The target was RelE, the toxin of a bacterial toxin–antitoxin addiction module.

Target sequence: MKNFGKKQKNMPKIFWKNSVLRDIKNIDTKMQNSIRKIVENEIASNPNKGKPLKGFFNKCYSYRIGNYRIIYTAVHDGILILRVGHRKDVYRE

The starting design was a 90-residue minibinder: MKIELLSENGNLVEIDLDEVKKYSKEILELAFRKLGIKDNPTDIKVFFAKNTDGFTYVVFAYKDSKGNQTYVVFDPNELLELLEEVKKEQ

Predicted structure:
């Protein structure tokens, strides 16, 4: 498929909500790298891999990596990462 | 051109897109400074993305200091605050 890529085969764009840059910075480096790889290799290519979240005003998904959750939504030509955090804290804003 | 955007708080925020584009580098640099991020964004473009429910996000596309294409999105309230702070520093 090809709706989420721009490079060779329309690689999907990965959009980061600004607050997520702080979320990731506060996580240890090994987990940061794992999160980036999951986003690039699993979520961007197939946004449906995450668990749909109900009760939100838009269609959001949660993807689990250890005790962390990546919250994201699909956008026109990619995905938008909305929140990254420990499962106890990720739904608090 | 002025546009109204729906924030995560549910309020409408009026954003002057021409001003956002004019100050796009300063906005990113201010945001990075507030986050303690040391990066020098180049090749900055501003455009819109929509999710499946029609919500519009203002996107800053740029090359990071390693040359990677990066896309960052701001909540409209935060974007307005950054823009106004940048304008005060002029």
């Amino acid at each position: 498929m090809k709706n989420f890529g721009k490079k060779q085969k329309n690689m999907p764009k990965i959009f980061w909500k600004n607050s997520v840059l702080r979320d990731i910075k506060n996580i240890d480096t090994k987990m940061q790298n794992s999160i980036r790889k999951i986003v690039e290799n699993e979520i961007a290519s197939n946004p449906n891999k995450g668990k749909p979240l109900k009760g939100f005003f838009n269609k959001c998904y949660s993807y689990r990596i250890g005790n962390y959750r990546i919250i994201y939504t699909a956008v026109h030509d990619g995905i938008l990462i909305l929140r990254v955090g420990h499962r106890k804290d990720v739904y608090r804003e | 051109m002025k546009i109204e955007l729906l924030s995560e708080n549910g309020n409408l925020v009026e954003i002057d897109l021409d001003e956002v584009k004019k100050y796009s580098k300063e906005i990113l640099e201010l945001a990075f400074r507030k986050l303690g991020i040391k990066d020098n964004p180049t090749d900055i473009k501003v455009f819109f993305a929509k999710n499946t429910d029609g919500f519009t996000y203002v996107v800053f596309a740029y090359k990071d200091s390693k040359g990677n294409q990066t896309y960052v999105v701001f909540d409209p309230n935060e974007l307005l605050e950054l823009l106004e702070e940048v304008k005060k520093e002029q």

The site on the target combined a strand running from K13 to K17, an adjoining helix bearing N18, L21, R22 and K25, and nearby strand residues such as L80. The binder's fifth strand paired with the target's backbone at W16 and N18, while its first helix met the target's helix.

All structures and effects described here were computed predictions, with no experimental test behind them. Each variant carried mutations in the binder and was compared with the parent sequence, meaning the best design up to that point.

## Variant 1: N51H and Y57F

With N51H and Y57F in place, the binder was predicted to bind far more weakly than the parent sequence. Binder N51 had only grazed target N58 and V75, while Y57 had rested against target L80. The variant could not be placed reliably on the target, so neither the added imidazole nor the missing hydroxyl could be blamed. Both mutations were dropped.

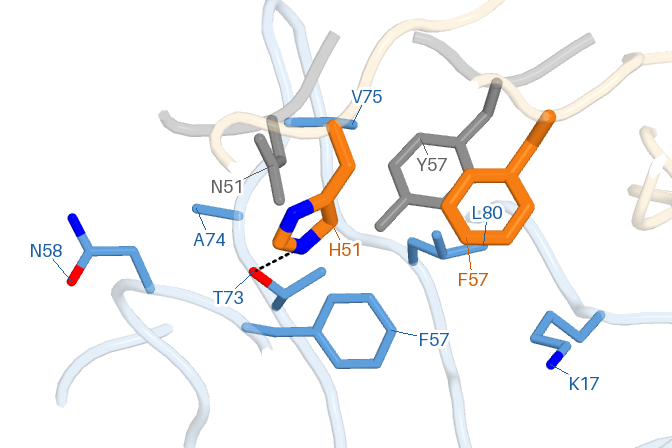
N51H and Y57F near target K17, N58, V75 and L80, with old side chains in gray, new ones in orange and target residues in blue. Each close-up shows one of several predicted models, with close polar atoms joined by dashes; a bond that most other predictions lack is treated as absent in the text.

## Variant 2: L35A

L35A probably brought a gain in predicted affinity. In the binder's first helix, leucine had lain against target L21 and R22 and made a backbone hydrogen bond to K25. Alanine kept the packing without that bond. Binder F32 now reached target L21, although F47 lost touch with target F15. The smaller side chain may have let the helices settle together more comfortably. This variant became the parent sequence.

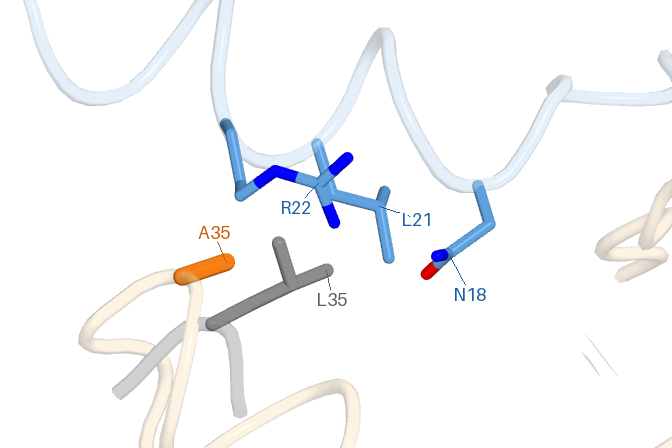
L35A beside target N18, L21 and R22.

## Variant 3: T52D

Given T52D, the variant was expected to fall short of the parent sequence in binding. This loop threonine had made no lasting contact with the target. Aspartate merely brushed target K51, and the binder shifted position. The new negative charge formed no salt bridge that might have offset the disturbance, and threonine was retained.

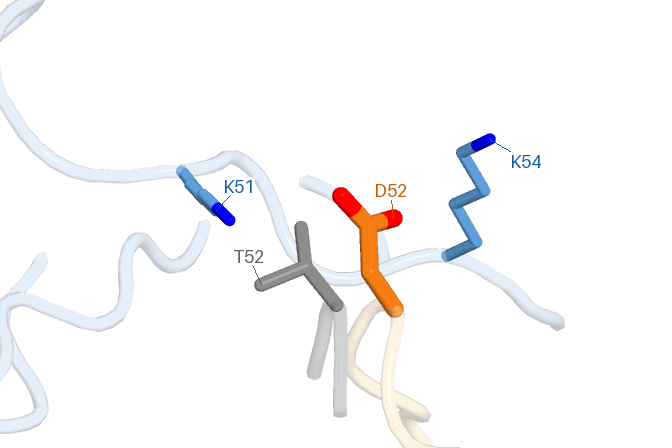
T52D near target K51 and K54, with the old binder superimposed on the new pose.

## Variant 4: V72I

V72I led to a predicted loss of affinity. Valine, on the binder's pairing strand, had packed against target N18 and L21, and isoleucine did the same. The contacts did not explain the loss, though there may have been little room for an extra carbon. Valine stayed.

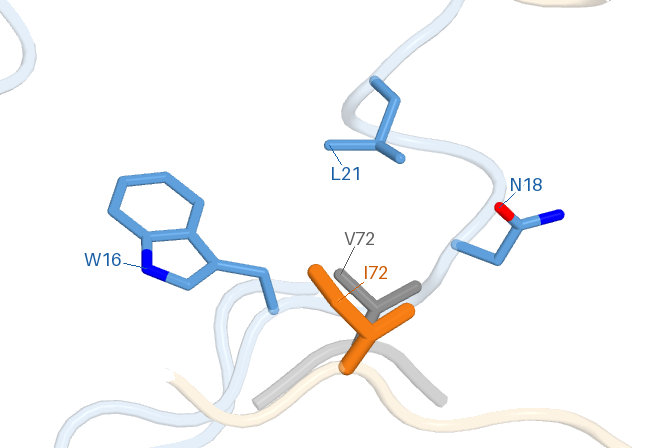
V72I beside target W16, N18 and L21.

## Variant 5: K22R and V72Q

The predicted effect of K22R with V72Q was much weaker binding. Binder K22 had lain away from the interface, whereas V72 had touched target N18 and L21. No dependable pose emerged. A longer, polar side chain plausibly suited the surface of target L21 poorly, but its effect could not be separated from that of K22R. Neither was kept.

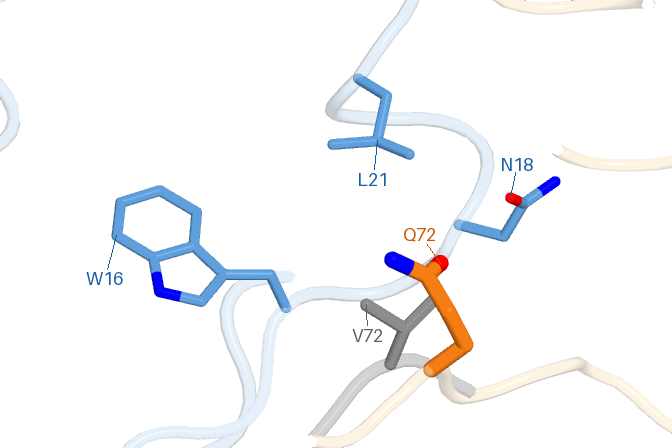
V72Q with target W16, N18 and L21.

## Variant 6: V72N

Between V72N and the parent sequence, the predicted binding advantage lay with the parent. Valine's packing on target N18 and L21 gave way to glancing contacts with those residues and W16, and binder A35 lost contact with target R22. Asparagine is close to valine in size, which suggested that nonpolar character and shape mattered here too. The mutation was discarded.

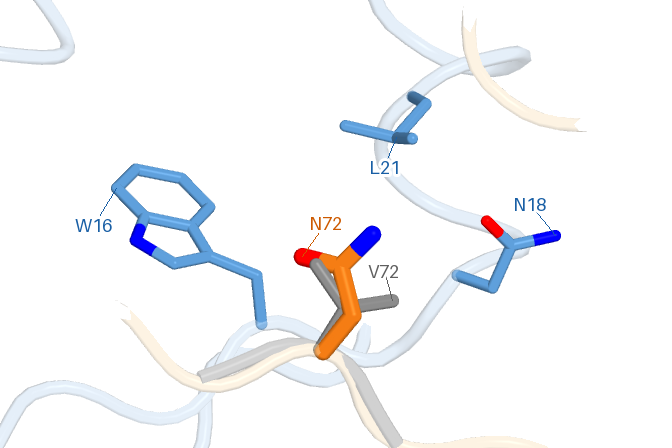
V72N next to target W16, N18 and L21.

## Variant 7: A35D and V73A

Carrying A35D and V73A, the binder appeared in the model to underperform the parent sequence. Aspartate formed a salt bridge with target R22 but gave up alanine's contact with L21. Binder A73 preserved the backbone bonds to target W16 and N18 while losing valine's packing on F15 and L80. The pose shifted, bringing binder F47 and A49 onto target F15, and A49 onto V75 as well. The new salt bridge and packing apparently did not make up for what was lost, and the pair was rejected.

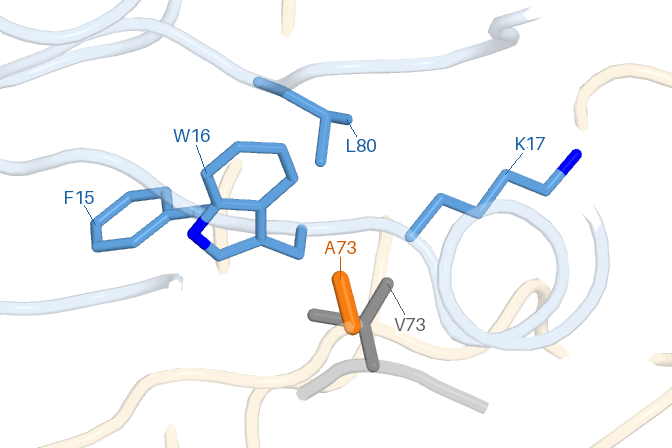
V73A among target F15, W16, K17 and L80.

## Variant 8: V59I

The prediction for V59I was a large loss in affinity. Valine, in the binder's fourth strand, had packed against target F15, and with isoleucine the complex had no well-defined arrangement. That so small an addition cost so much suggested tight space, either against the target's ring or within the binder. The parent sequence stood.

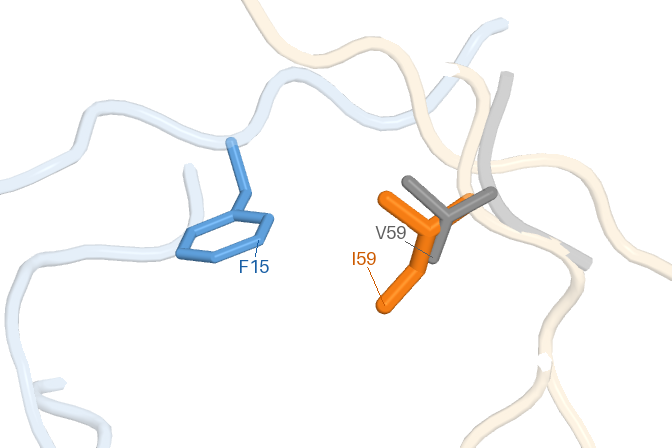
V59I beside target F15.

## Variant 9: Y71H and E78D

With Y71H and E78D, the variant was expected to bind less well than the parent sequence. Binder Y71 had packed on target K13 and F15 and bonded to the backbone of W16. In a shifted pose, histidine lay against target T73, L80 and L82 instead. Binder E78 had hydrogen-bonded to target N18 and formed a salt bridge with R22, but the shorter aspartate held neither. Binder V72 also left target L21. Either mutation could have loosened the interface, and both were dropped.

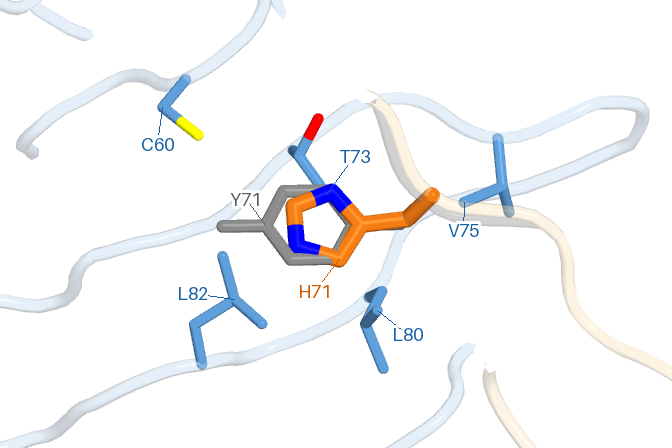
Y71H near target T73, L80 and L82, with the old binder superimposed on the new pose.

## Variant 10: A49L

A49L produced a large predicted gain in affinity. Alanine, in the binder's third strand, had made no steady contact, whereas leucine reached target F15 and V75. Binder F47 also regained target F15, while V73 lost target L80. Leucine probably filled a vacant hydrophobic space and shielded more of the target's aromatic ring from water. This variant became the parent sequence.

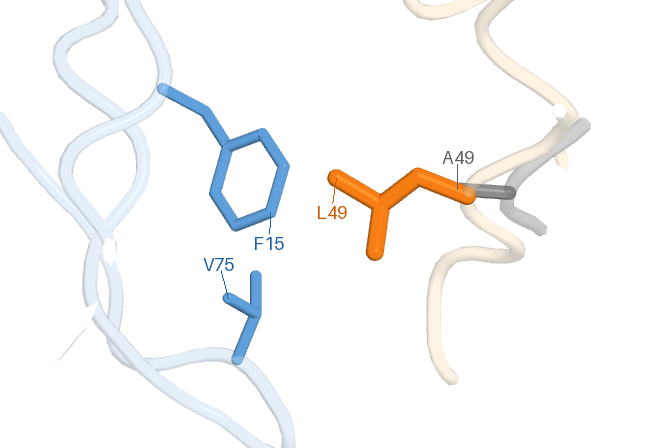
A49L with target F15 and V75.

## Variant 11: V72Y and E78R

The computed result of V72Y and E78R was much weaker binding. The binder adopted a different pose, in which Y72 lay on target H76, away from valine's partners N18 and L21. Binder R78 found no steady partner to replace glutamate's salt bridge with target R22. Crowding by the ring and repulsion between arginines were both plausible causes. Neither mutation was retained.

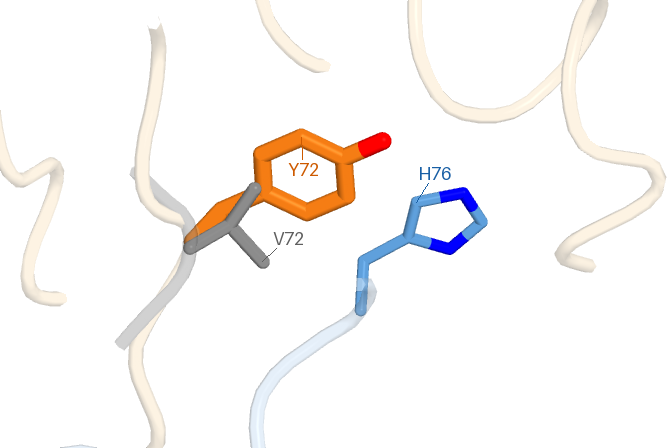
V72Y beside target H76, with the old binder superimposed on the new pose.

## Variant 12: Y57N and Y71W

Y57N with Y71W left the parent sequence far ahead in predicted binding. Binder Y57 had covered target L80, and Y71 had lain along target K13, I14 and F15. The variant yielded no trustworthy pose. Removing one ring and enlarging the other may have spoiled the fit, though their separate effects were unknown. Both tyrosines stayed.

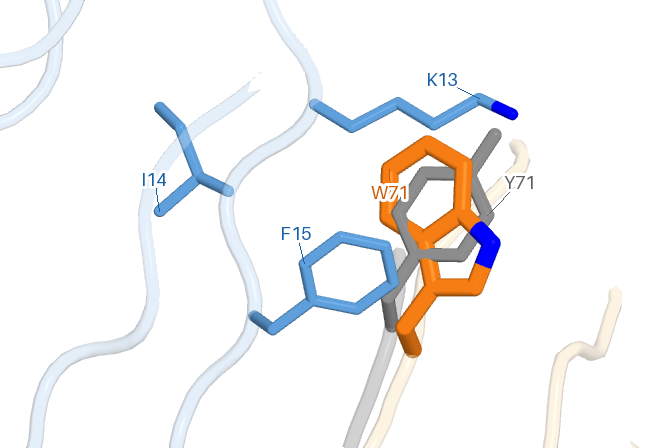
Y71W with target K13, I14 and F15.

## Variant 13: D53N and V73A

With D53N and V73A in place, the binder was predicted to outbind the parent sequence. In a binder loop, D53 had touched target F57, while the neutral asparagine only skimmed target N58 and K59. Binder A73 shed valine's packing on target F15 and K17 but kept the backbone bonds to W16 and N18.

The contacts offered no clear reason for the gain, and neither mutation could be credited alone. V73A had earlier accompanied a loss, so its value may have depended on its partner mutation or on having L49 nearby. Both mutations entered the parent sequence.

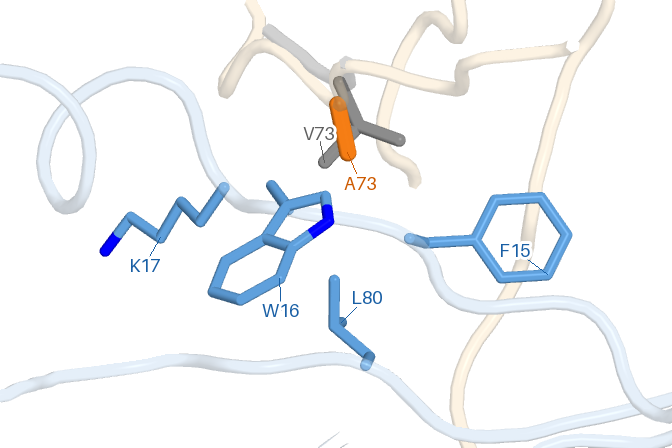
V73A beside target F15, W16, K17 and L80.

## Variant 14: Y57H and Y71R

Y57H with Y71R probably lowered affinity, according to the model. Where binder Y57 had packed on target L80, the smaller, more polar histidine only grazed L80 and K17. Binder R71 kept tyrosine's contacts with target K13 and F15 and the backbone bond to W16, but lost I14. Binder K34 also lost its backbone hydrogen bond to target K25. Thinner packing may have accounted for the decline, and the pair was set aside.

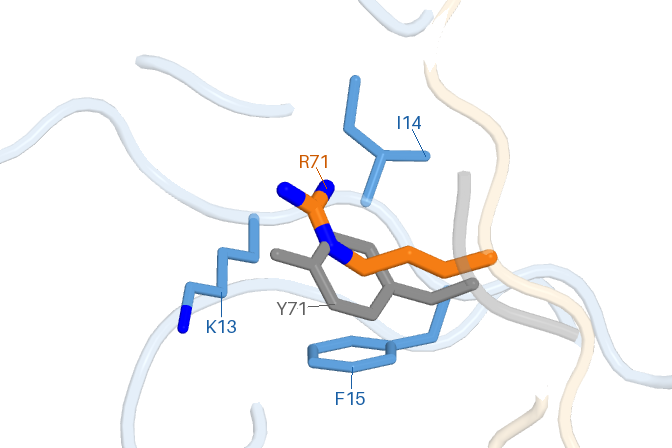
Y71R alongside target K13, I14 and F15.

## Variant 15: Y71F

Given Y71F, the variant was expected to fall far short of the parent sequence in binding. Phenylalanine preserved the packing on target K13 and F15 and the backbone bond to W16, losing only the contact with I14. This modest change did not explain so large a drop, although a wholly nonpolar ring may have suited a position beside target K13 poorly. Tyrosine was retained.

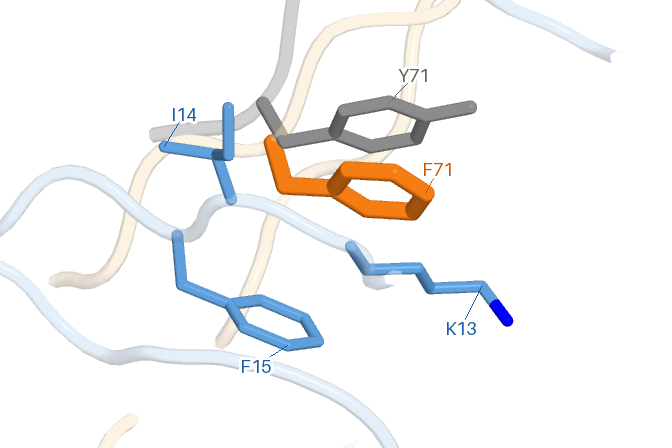
Y71F alongside target K13, I14 and F15.

## Variant 16: A35L and L49M

A35L with L49M gave a predicted loss of affinity. Binder M49 kept leucine's contacts with target F15 and V75 and added L80. The restored L35 touched target L21 and R22, as alanine had, but binder F32 and I37 both came away from L21. This agreed with the earlier preference for a small residue at position 35, and left methionine's own effect unresolved. Neither was carried forward.

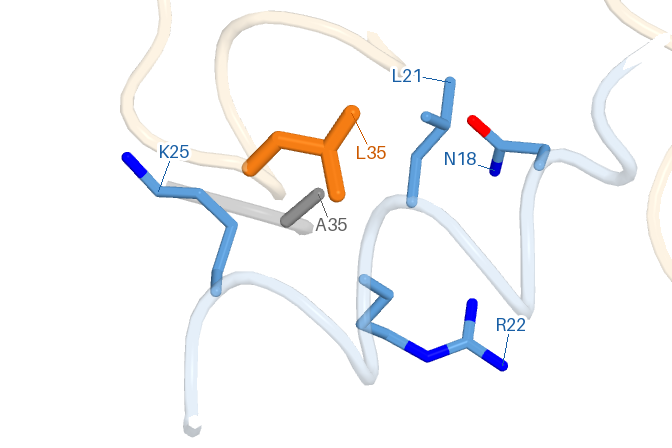
A35L near target N18, L21, R22 and K25.

## Variant 17: L49G

The expected effect of L49G was weaker binding. Leucine's packing on target F15 and V75 vanished, and glycine made no steady contact. Glycine can also destabilize a strand, but the result matched the earlier sign that this position benefited from hydrophobic bulk. Leucine stayed.

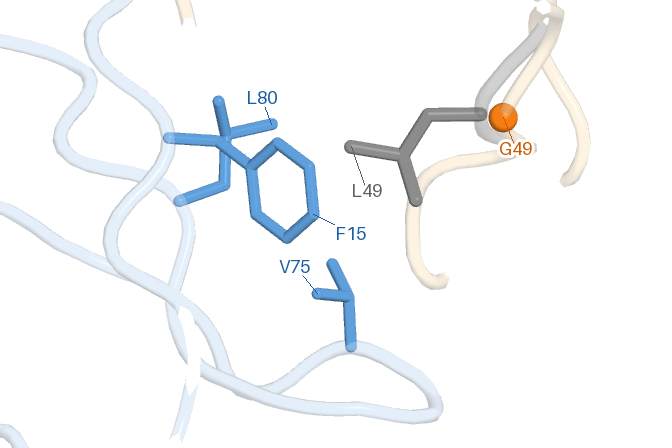
L49G near target F15, V75 and L80.

## Variant 18: E4L and Y71R

E4L with Y71R roughly tied with the parent sequence in predicted binding. Binder position 4 stayed clear of the target as either residue. R71 again retained target K13, F15 and the W16 backbone bond while losing I14, and binder K34 again lost its bond to target K25.

Unless E4L compensated from a distance, arginine was tolerated, perhaps because it combines a nonpolar stem with a polar tip, as tyrosine does. That made Y57H the likelier cause of the loss in variant 14. The parent sequence was unchanged.

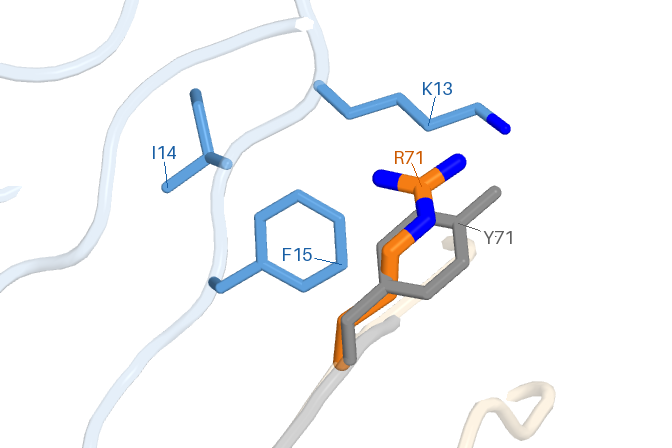
Y71R with target K13, I14 and F15.

## What the target asked of a binder

The best design was variant 13, which carried L35A, A49L, D53N and V73A. It had a confidently modelled interface and was predicted to bind far better than the starting design.

Final sequence: MKIELLSENGNLVEIDLDEVKKYSKEILELAFRKAGIKDNPTDIKVFFLKNTNGFTYVVFAYKDSKGNQTYVAFDPNELLELLEEVKKEQ

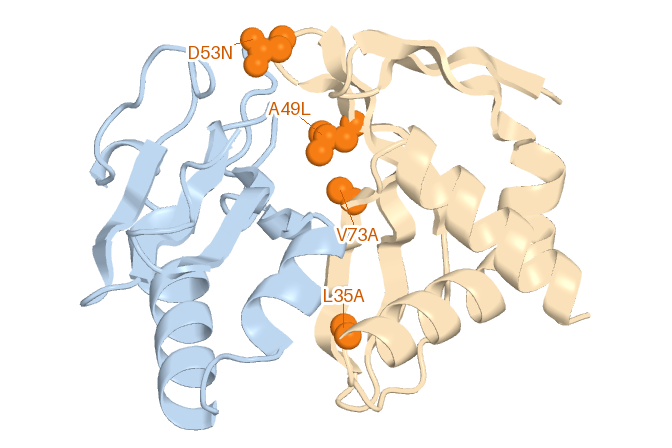
The final complex, with the target in pale blue, the binder in pale orange and side chains that differ from the start as orange spheres.

The predictions favored a binder strand paired with the target's backbone at W16 and N18 through positions 71 and 73, with closely fitted hydrophobic side chains around it. Target F15 was enclosed by binder F47, L49, V59 and Y71, and leucine at 49, which also reached target V75, gave the clearest improvement. Tyrosine remained the choice at 57, against target L80, and at 71, where arginine seemed acceptable. Alanine sufficed at 73, at least alongside L49 and N53.

Against the target's helix, the predictions favored alanine at binder position 35 and valine at 72, with binder F32 and I37 helping to cover target L21. Glutamate at binder position 78 engaged target N18 and R22, and binder E8 paired with target K17, though neither was tested alone.

The changes to avoid were extra bulk at binder positions 35, 59 and 72, asparagine at 72, glycine at 49, aspartate at 52 and phenylalanine at 71. Replacements of binder Y57 or E78 also fared poorly, though always in combination with other mutations. Added hydrophobic bulk was favored where it filled an apparent gap, while even one more carbon was disfavored where valine already fitted.